Mutations at the interface of an antibody Fv with ribosome hibernation promoting factor

The starting design was an antibody Fv that lay across the strands and an adjoining helix of ribosome hibernation promoting factor from a Saprospiraceae bacterium.

Target sequence: MKININTVHFTADGKLRDHISEKLNKLVKFYDKLLGVEVFLKLENSGQVKDKIVELEAKLPGKTIFASATDKTFESSLDQAHEIIVRQLKRNKEKLKQAS

Starting design: VH: QVQLTESGPGLVAPSQSLSITCTVSGFSLTRNVIHWVRQPPGKGLEWLVVIFTKRSENYNSALKSRLSISKDNSKSQVFLKMNSLQTDDTAMYYCARDYDLDYWGQGTTLTVSS VL: DIELTQSPATLSVTPGDSVSLSCRASQSIIKNLHWYQQKSHESPRLLIKYISKLVSGIPSRFSGSGSGTDFTLSINSVETEDFGMYFCQQGFEQPFTFGGGTKLEIK

Here is the predicted structure of the unmutated complex.
């Protein structure tokens, strides 16, 4: 499965990139037809400390599902966006069973 | 300064096609997604379509057969086409940015009338 | 499709009152609930994202709360500029859907 990590105006360190890749590579256990995930890491000004945005575009055959989350760390934002993607993958798996 | 601006024909006859353009500035279409949303006069909001950073598209299934979306990243433009217009397609058409619809254009009015 | 039900349809208040607007989802949308204000002849403006995150530039008298299927927008001490329509929107599952809106009007 292909995972692309995109950043804007900063460089994500190797530990963060490895963490993202390890977590997202496990998504295939929820939907084995998953083709890939585009990841966007963004920063947002919220006053004192920038919020960390994670956006996920998970590509399925014939459609894309997506989720976004914002929190004080990229790891927490990833956890939240990942939960949304997992729920959508499970729902898409149920729809395939019903359609066949 | 994030800005989105819609432009379109204003008045169109039934059965014709709509082509409207969203021109953006202050951000890149290579890192941001664009949605189209419409609002009939005096009514609520209806999501139409999204175009993703890598050009995949998701359509509202109720309208999918009549809609197409595309973009030109270098011109900072997103294009919506809608075929087989009817009077109930009369609405304000907005483009909006990203997964949380954080910035909206001013909208462009479409009137479908003889 | 995920249906969002807003109540009440209309709130008539005097400036200075505090109000709460309700949005109920037909199924769990986790934290993917956003609130918009739309004044007459204007485009929607994002007020609050992900239930409770106040957008930069929005007055602190606006706040959001809730979880799962039940969500609330609160305005502490309504000002005259706050009158207009308020919509909730779910970003959890396509098609994205909006509530029918709550009109906040002067009493």

Numbering runs sequentially along each chain, not by an antibody scheme, and residues without a chain label belong to the target. The heavy-chain loops covered the strands around F40, E57 and F66, while the light-chain loops reached from S68 to the helix bearing I84, R87 and R91. All structures and binding effects described here, however plausible, were computed rather than measured. Each variant was made from the best design so far, the parent, and its mutations were carried forward only where stated.

1. Heavy-chain V33E and Y99V were combined with light-chain N32F. The tyrosine had packed against E55, F66 and S68 and hydrogen-bonded to E57; the valine had grazed E57, and the asparagine S68 and I84. The binding prediction was a large loss. No reliable pose emerged, so repulsion between the new glutamate and E57 remained only one possible cause.

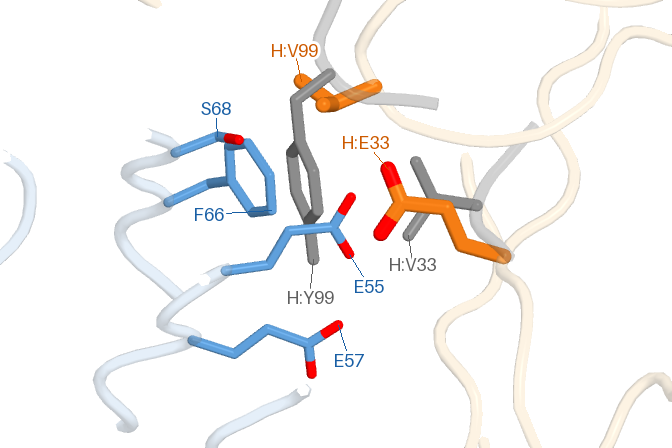
Heavy-chain Y99V and V33E near E55, E57, F66 and S68, with old side chains gray, new ones orange and target residues blue. The close-ups each come from a single predicted structure, whose polar contacts are dashed; a bond that most other predictions lack is treated as absent in the text.

2. Heavy-chain K54R replaced a CDR-H2 lysine that rested against E38. When it was introduced into the parent, predicted binding was essentially unchanged. The arginine added a salt bridge to E38, but the cost of stripping water from both charges may have offset it.

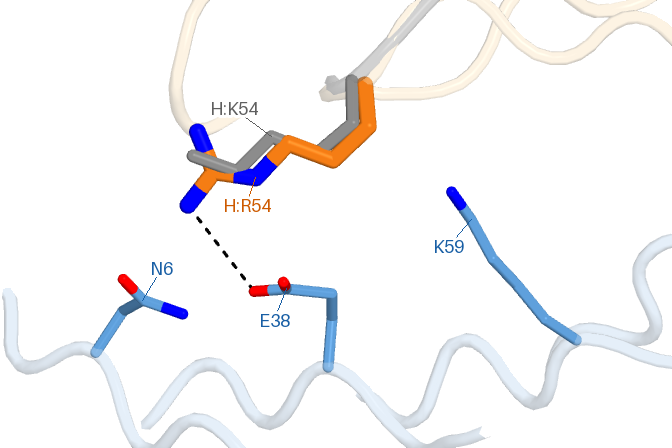
Heavy-chain K54R with target N6, E38 and K59.

3. Heavy-chain K54V and S56L accompanied light-chain K31M. The original residues had, respectively, contacted E38, hydrogen-bonded to T64 and brushed Q80. The predicted affinity came out far behind the parent's. The variant could not be placed with confidence, though trading polar side chains for hydrophobic ones plausibly suited these polar partners poorly.

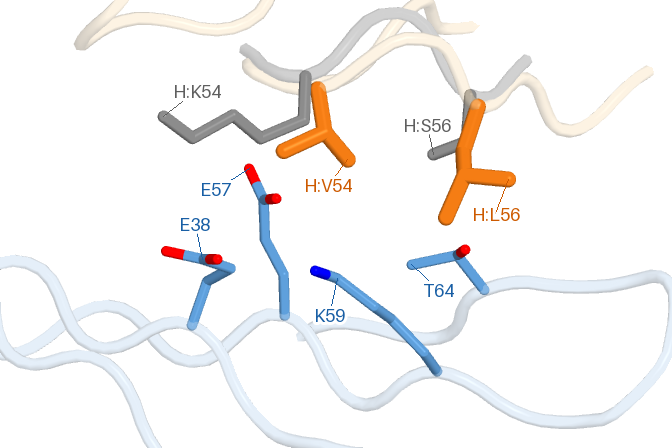
Heavy-chain K54V and S56L with target E38, E57, K59 and T64.

4. Heavy-chain V50I, at a position without steady target contact, joined light-chain F92L and Q94I in CDR-L3. The phenylalanine had covered I84, R87, Q88 and R91, and the glutamine had just reached T64 and F66. After these mutations, the binder was predicted to hold on about as tightly as the parent. The leucine retained only I84, while light-chain I94 settled against F66, so packing gained on the strand may have balanced that lost on the helix.

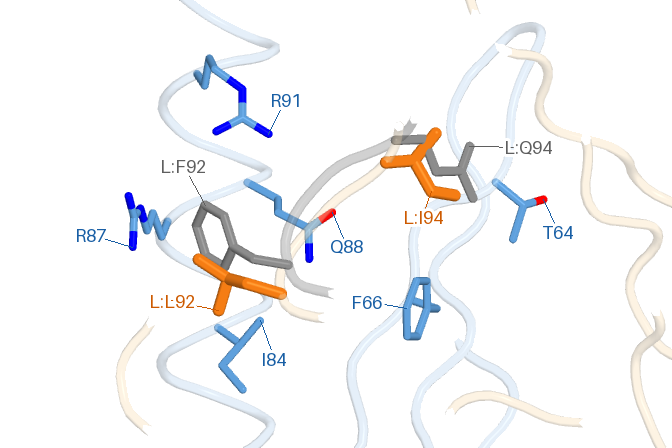
Light-chain F92L and Q94I with target T64, F66, I84, R87, Q88 and R91.

5. Heavy-chain T53F came with light-chain Y50T, K53Q and Q94Y. The threonine had touched F40 and hydrogen-bonded to E57, the tyrosine had hydrogen-bonded to S68, the lysine had paired with D51, and the glutamine had skirted T64 and F66. Following these mutations, the modelled complex was far less stable. It had no dependable pose; removing several polar contacts at once was a likely cause.

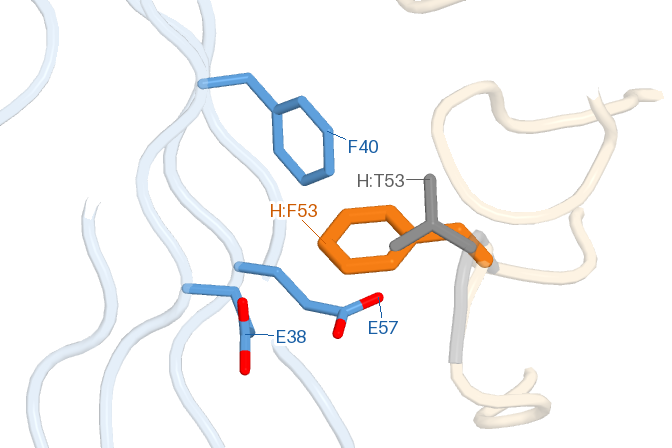
Heavy-chain T53F with target E38, F40 and E57.

6. Heavy-chain F52R and T53L were made alongside light-chain S28Y. The phenylalanine had lain against E57, T64 and F66, the threonine had engaged F40 and E57, and the serine had grazed R87. The binding prediction was a loss. The arginine formed a salt bridge with E57 and the tyrosine leaned on R87, but hydrogen bonds from heavy-chain T53 to E57 and heavy-chain S56 to T64 disappeared. The new contacts apparently did not repay this disturbance of CDR-H2.

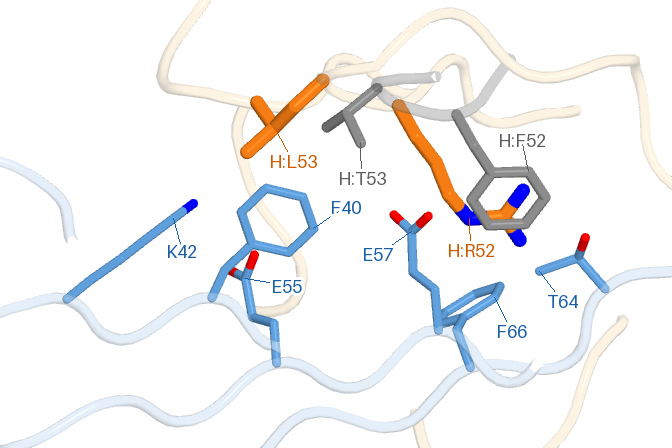
Heavy-chain F52R and T53L with target F40, E57, T64 and F66.

7. Light-chain K49Y replaced a framework lysine that formed a salt bridge with E44. When it was introduced into the parent, predicted binding was greatly weakened. No trustworthy pose remained, suggesting that the charge pair mattered, that the ring did not fit beside this target loop, or both.

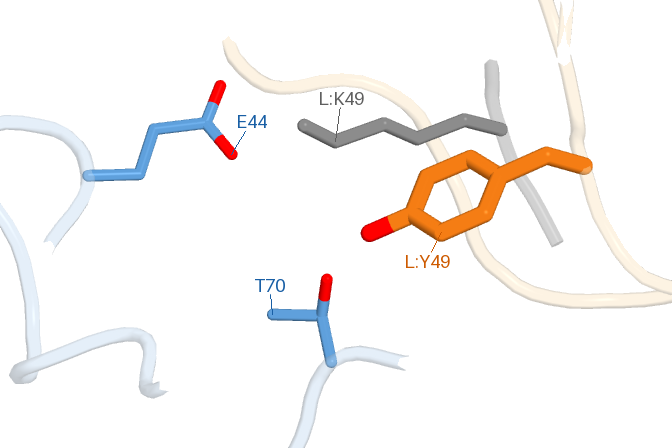
Light-chain K49Y with target E44 and T70.

8. Heavy-chain Y99R exchanged the CDR-H3 tyrosine that contacted E55, E57, F66 and S68. The predicted affinity came out about even with the parent's. The arginine still lay against F66 and S68 but gave up the E55 contact and the E57 hydrogen bond, which implied that neither these nor the aromatic ring were indispensable.

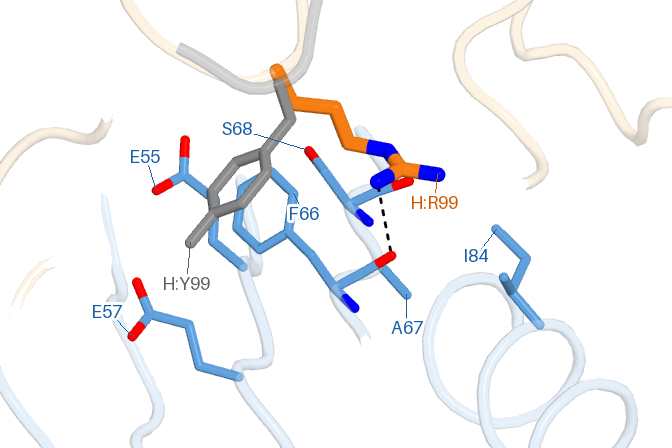
Heavy-chain Y99R with target E55, E57, F66 and S68.

9. Heavy-chain E57G and Y99P were combined with light-chain I30L and Q94T. The glutamate had lacked steady contact, the tyrosine had covered the strands around F66, the isoleucine had rested on E83, I84 and R87, and the glutamine had brushed T64 and F66. After these mutations, the binder was predicted to hold on far more loosely than the parent. Its placement was unresolved; glycine and proline may have altered the loop backbones, but no single mutation could be blamed.

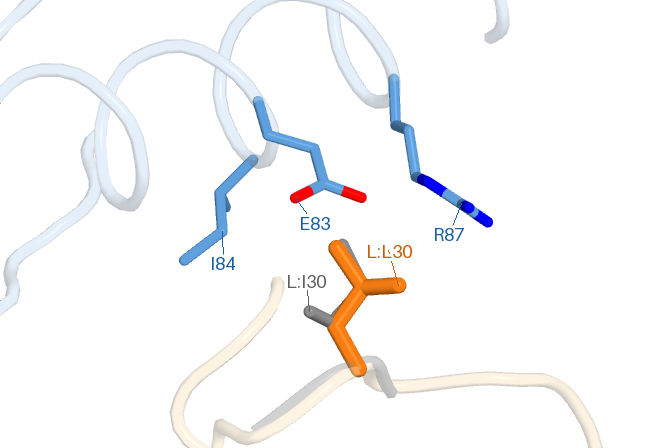
Light-chain I30L with target E83, I84 and R87, the variant superimposed on the parent's pose.

10. Heavy-chain Y99D accompanied light-chain K53Y, E93Q and Q94F. The tyrosine had contacted the acidic E55 and E57, the lysine and glutamate had formed salt bridges with D51 and R91, respectively, and the glutamine had grazed F66. Following these mutations, the modelled complex was much less stable. No credible pose was found, perhaps because both charge pairs were removed while an acid was placed near other acids.

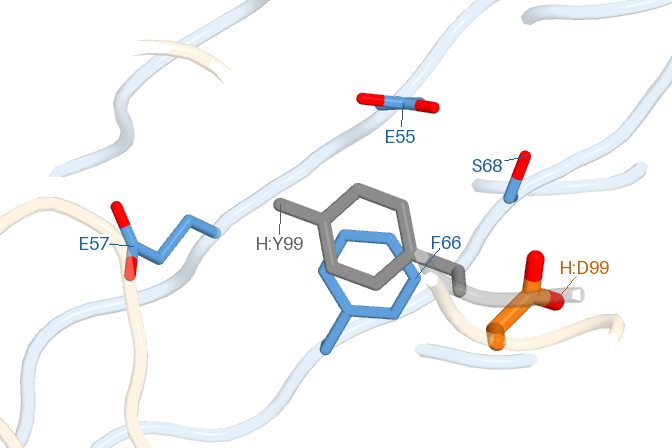
Heavy-chain Y99D with target E55, E57, F66 and S68.

11. Heavy-chain Y99D, beside E55 and E57, recurred with light-chain S28I, K53R and Q94P. The serine had skimmed R87, the lysine had engaged D51 and T70, and the glutamine had bordered T64 and F66. The binding prediction was a large loss, again without a reliable pose. Since the positive charge facing D51 was preserved, repulsion of the new aspartate or distortion of CDR-L3 by proline seemed the likelier causes.

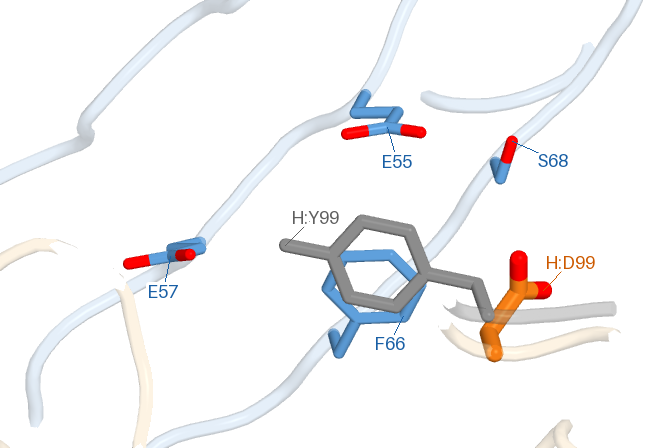
Heavy-chain Y99D beside target E55, E57, F66 and S68.

12. Light-chain Q94T was made alone, replacing the glutamine in marginal contact with T64 and F66. When it was introduced into the parent, predicted binding improved, and this variant became the new parent. The threonine packed against F66, probably because a short, branched side chain met the ring more snugly than flexible glutamine. The loss in variant 9 therefore appeared to depend on the accompanying mutations.

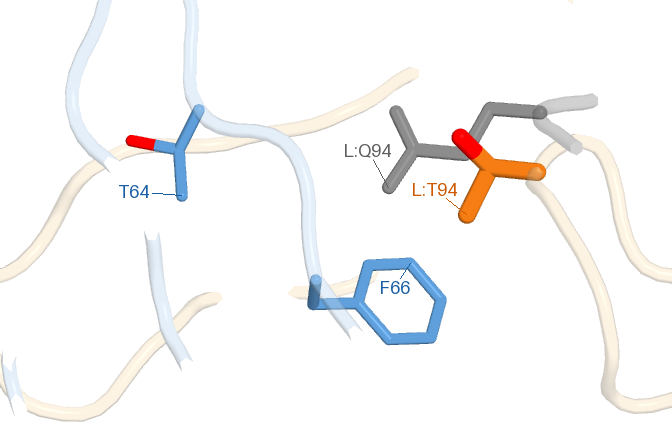
Light-chain Q94T with target T64 and F66.

13. Heavy-chain R31T and K54R joined light-chain N32Q and F92V. In the parent, the arginine contacted V8, F40 and K42, the lysine E38, the asparagine the S68 backbone, and the phenylalanine I84 and R87. The predicted affinity came out far ahead, and all four mutations were kept. The old contacts survived, while heavy-chain R54 added a salt bridge to E38 and a hydrogen bond to N6, light-chain Q32 reached I84, and the backbone of light-chain V92 hydrogen-bonded to Q88. Because heavy-chain K54R alone had been neutral, the gain presumably required one or more of the others.

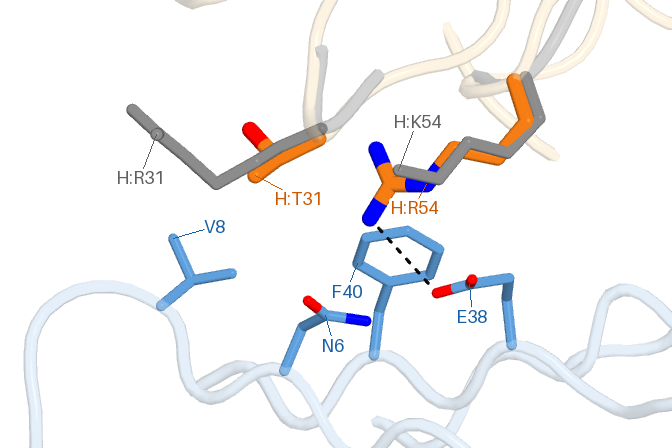
Heavy-chain R31T and K54R with target N6, V8, E38 and F40.

14. Heavy-chain Y99P came with light-chain I29L and E93D. The tyrosine now lay against F66, A67 and S68, the isoleucine grazed R87, and the glutamate touched Q88 and paired with R91. After these mutations, the binder was predicted to hold on more loosely than the parent. The proline contacted E55, F66 and S68, and the aspartate preserved the salt bridge. However, light-chain Y50 and F96 lost packing and light-chain Q27 lost its bond to R91, suggesting a dispersed loosening.

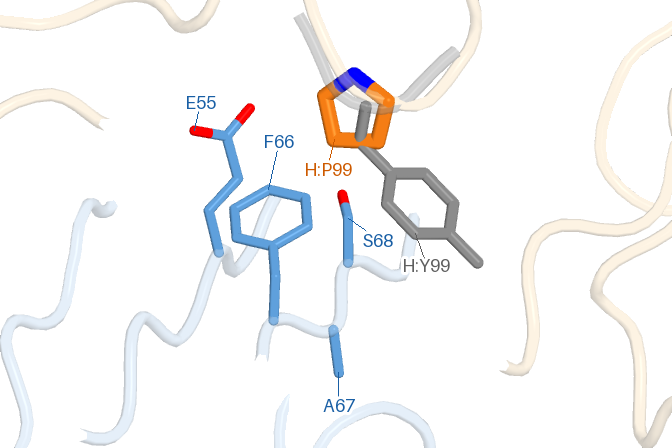
Heavy-chain Y99P with target E55, F66, A67 and S68.

15. Heavy-chain V33I, N58A and Y99A were made together. The valine had touched F66, the asparagine had hydrogen-bonded to the T64 backbone, and the tyrosine had spanned F66 to S68. Following these mutations, the modelled complex was more stable, and the variant became the parent. Heavy-chain I33 and A99 both met F66, whereas heavy-chain A58 made no steady contact. The contacts, mostly lost, did not explain the gain, although a larger isoleucine and smaller alanine may have fitted better around the ring.

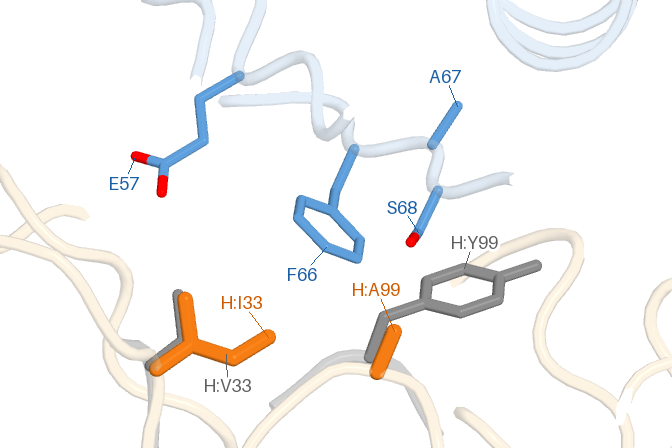
Heavy-chain Y99A and V33I with target E57, F66, A67 and S68.

16. Heavy-chain T30I, N32Q and R54M accompanied light-chain K53L. The threonine and asparagine had brushed F40 and K42, respectively, the arginine had paired with E38, and the lysine had rested on T70. The binding prediction was a loss. The glutamine gained a hydrogen bond to K42 and the methionine a backbone bond to E57, but the E38 salt bridge vanished. Removing that positive charge, as variant 3 also had, may have contributed.

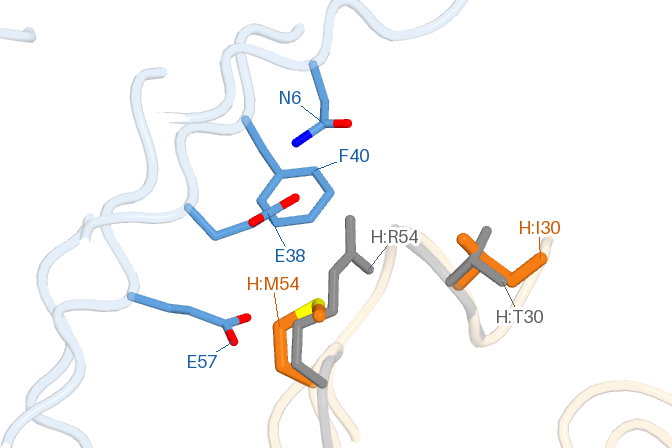
Heavy-chain R54M and T30I with target N6, E38, F40 and E57.

17. Heavy-chain I33V and S56R were combined with light-chain I29D and Y50F. The original residues had, in order, packed against F66, hydrogen-bonded to T64, grazed R87, and hydrogen-bonded to S68 while covering A69 and T70. When these mutations were introduced, predicted binding was greatly weakened. The pose shifted: the arginine lay against K59, the phenylalanine kept only its S68 packing, and heavy-chain positions 33 and 52 both left F66. Lost hydroxyl bonds and poorer coverage of F66 probably shared responsibility.

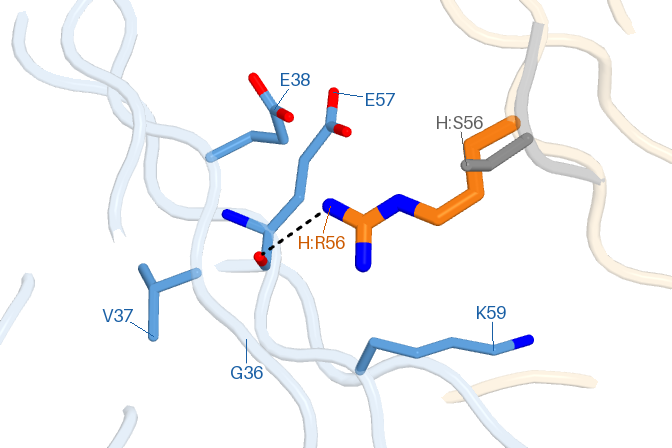
Heavy-chain S56R with target E38, E57 and K59, the parent superimposed on the variant's pose.

18. Heavy-chain F52E replaced the ring lying against E57, T64 and F66. The predicted affinity came out far behind the parent's. The glutamate still touched F66 but lost T64 and sat close to the like-charged E57. Repulsion together with lost aromatic packing was the likely reason, and the latter would also fit the loss with arginine in variant 6.

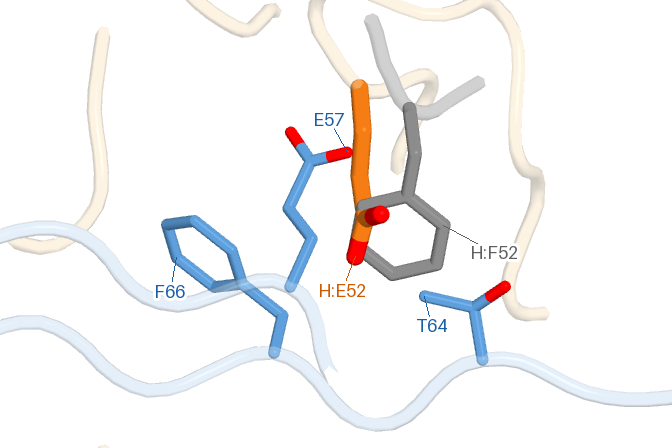
Heavy-chain F52E with target E57, T64 and F66.

The best design was variant 15, which had a confidently modelled interface and was predicted to bind far better than the start. It carried heavy-chain R31T, V33I, K54R, N58A and Y99A, and light-chain N32Q, F92V and Q94T.

Final design: VH: QVQLTESGPGLVAPSQSLSITCTVSGFSLTTNIIHWVRQPPGKGLEWLVVIFTRRSEAYNSALKSRLSISKDNSKSQVFLKMNSLQTDDTAMYYCARDADLDYWGQGTTLTVSS VL: DIELTQSPATLSVTPGDSVSLSCRASQSIIKQLHWYQQKSHESPRLLIKYISKLVSGIPSRFSGSGSGTDFTLSINSVETEDFGMYFCQQGVETPFTFGGGTKLEIK

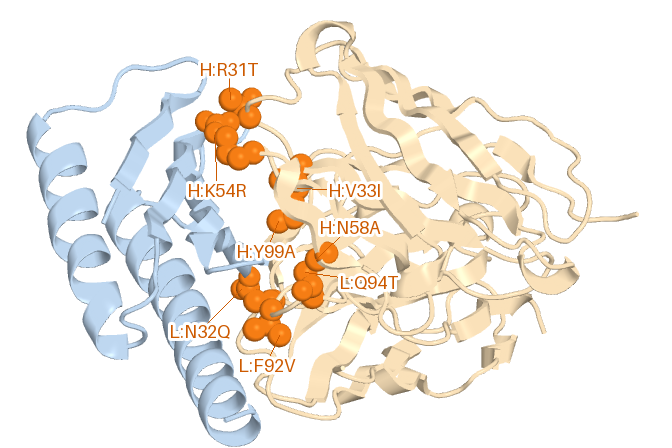
The whole final complex, with the target pale blue, the binder pale orange and side chains differing from the start as orange spheres.

The predictions favored a nonpolar surround for F66, with an aromatic ring at heavy-chain 52 supported by heavy-chain I33 and A99; compact threonine at light-chain 94 gave the only isolated gain. Around this centre they favored hydroxyl groups, with heavy-chain T53 and S56 facing E57 and T64, and light-chain Y50 facing S68, although none was tested alone. Light-chain I30, Q32 and V92 covered the helix without needing an aromatic ring.

Complementary charges completed the favored interface: light-chain K49 with E44, a basic residue at heavy-chain 54 with E38, heavy-chain D98 with K42, and light-chain E93 with R87 and R91. The predictions argued most directly against an acid at heavy-chain 52 and against exchanging light-chain K49 for tyrosine. Less certainly, because the mutations came in groups, they disfavored aspartate or proline at heavy-chain 99, a hydrophobic residue at heavy-chain 54, and removal of the hydrogen-bonding hydroxyls.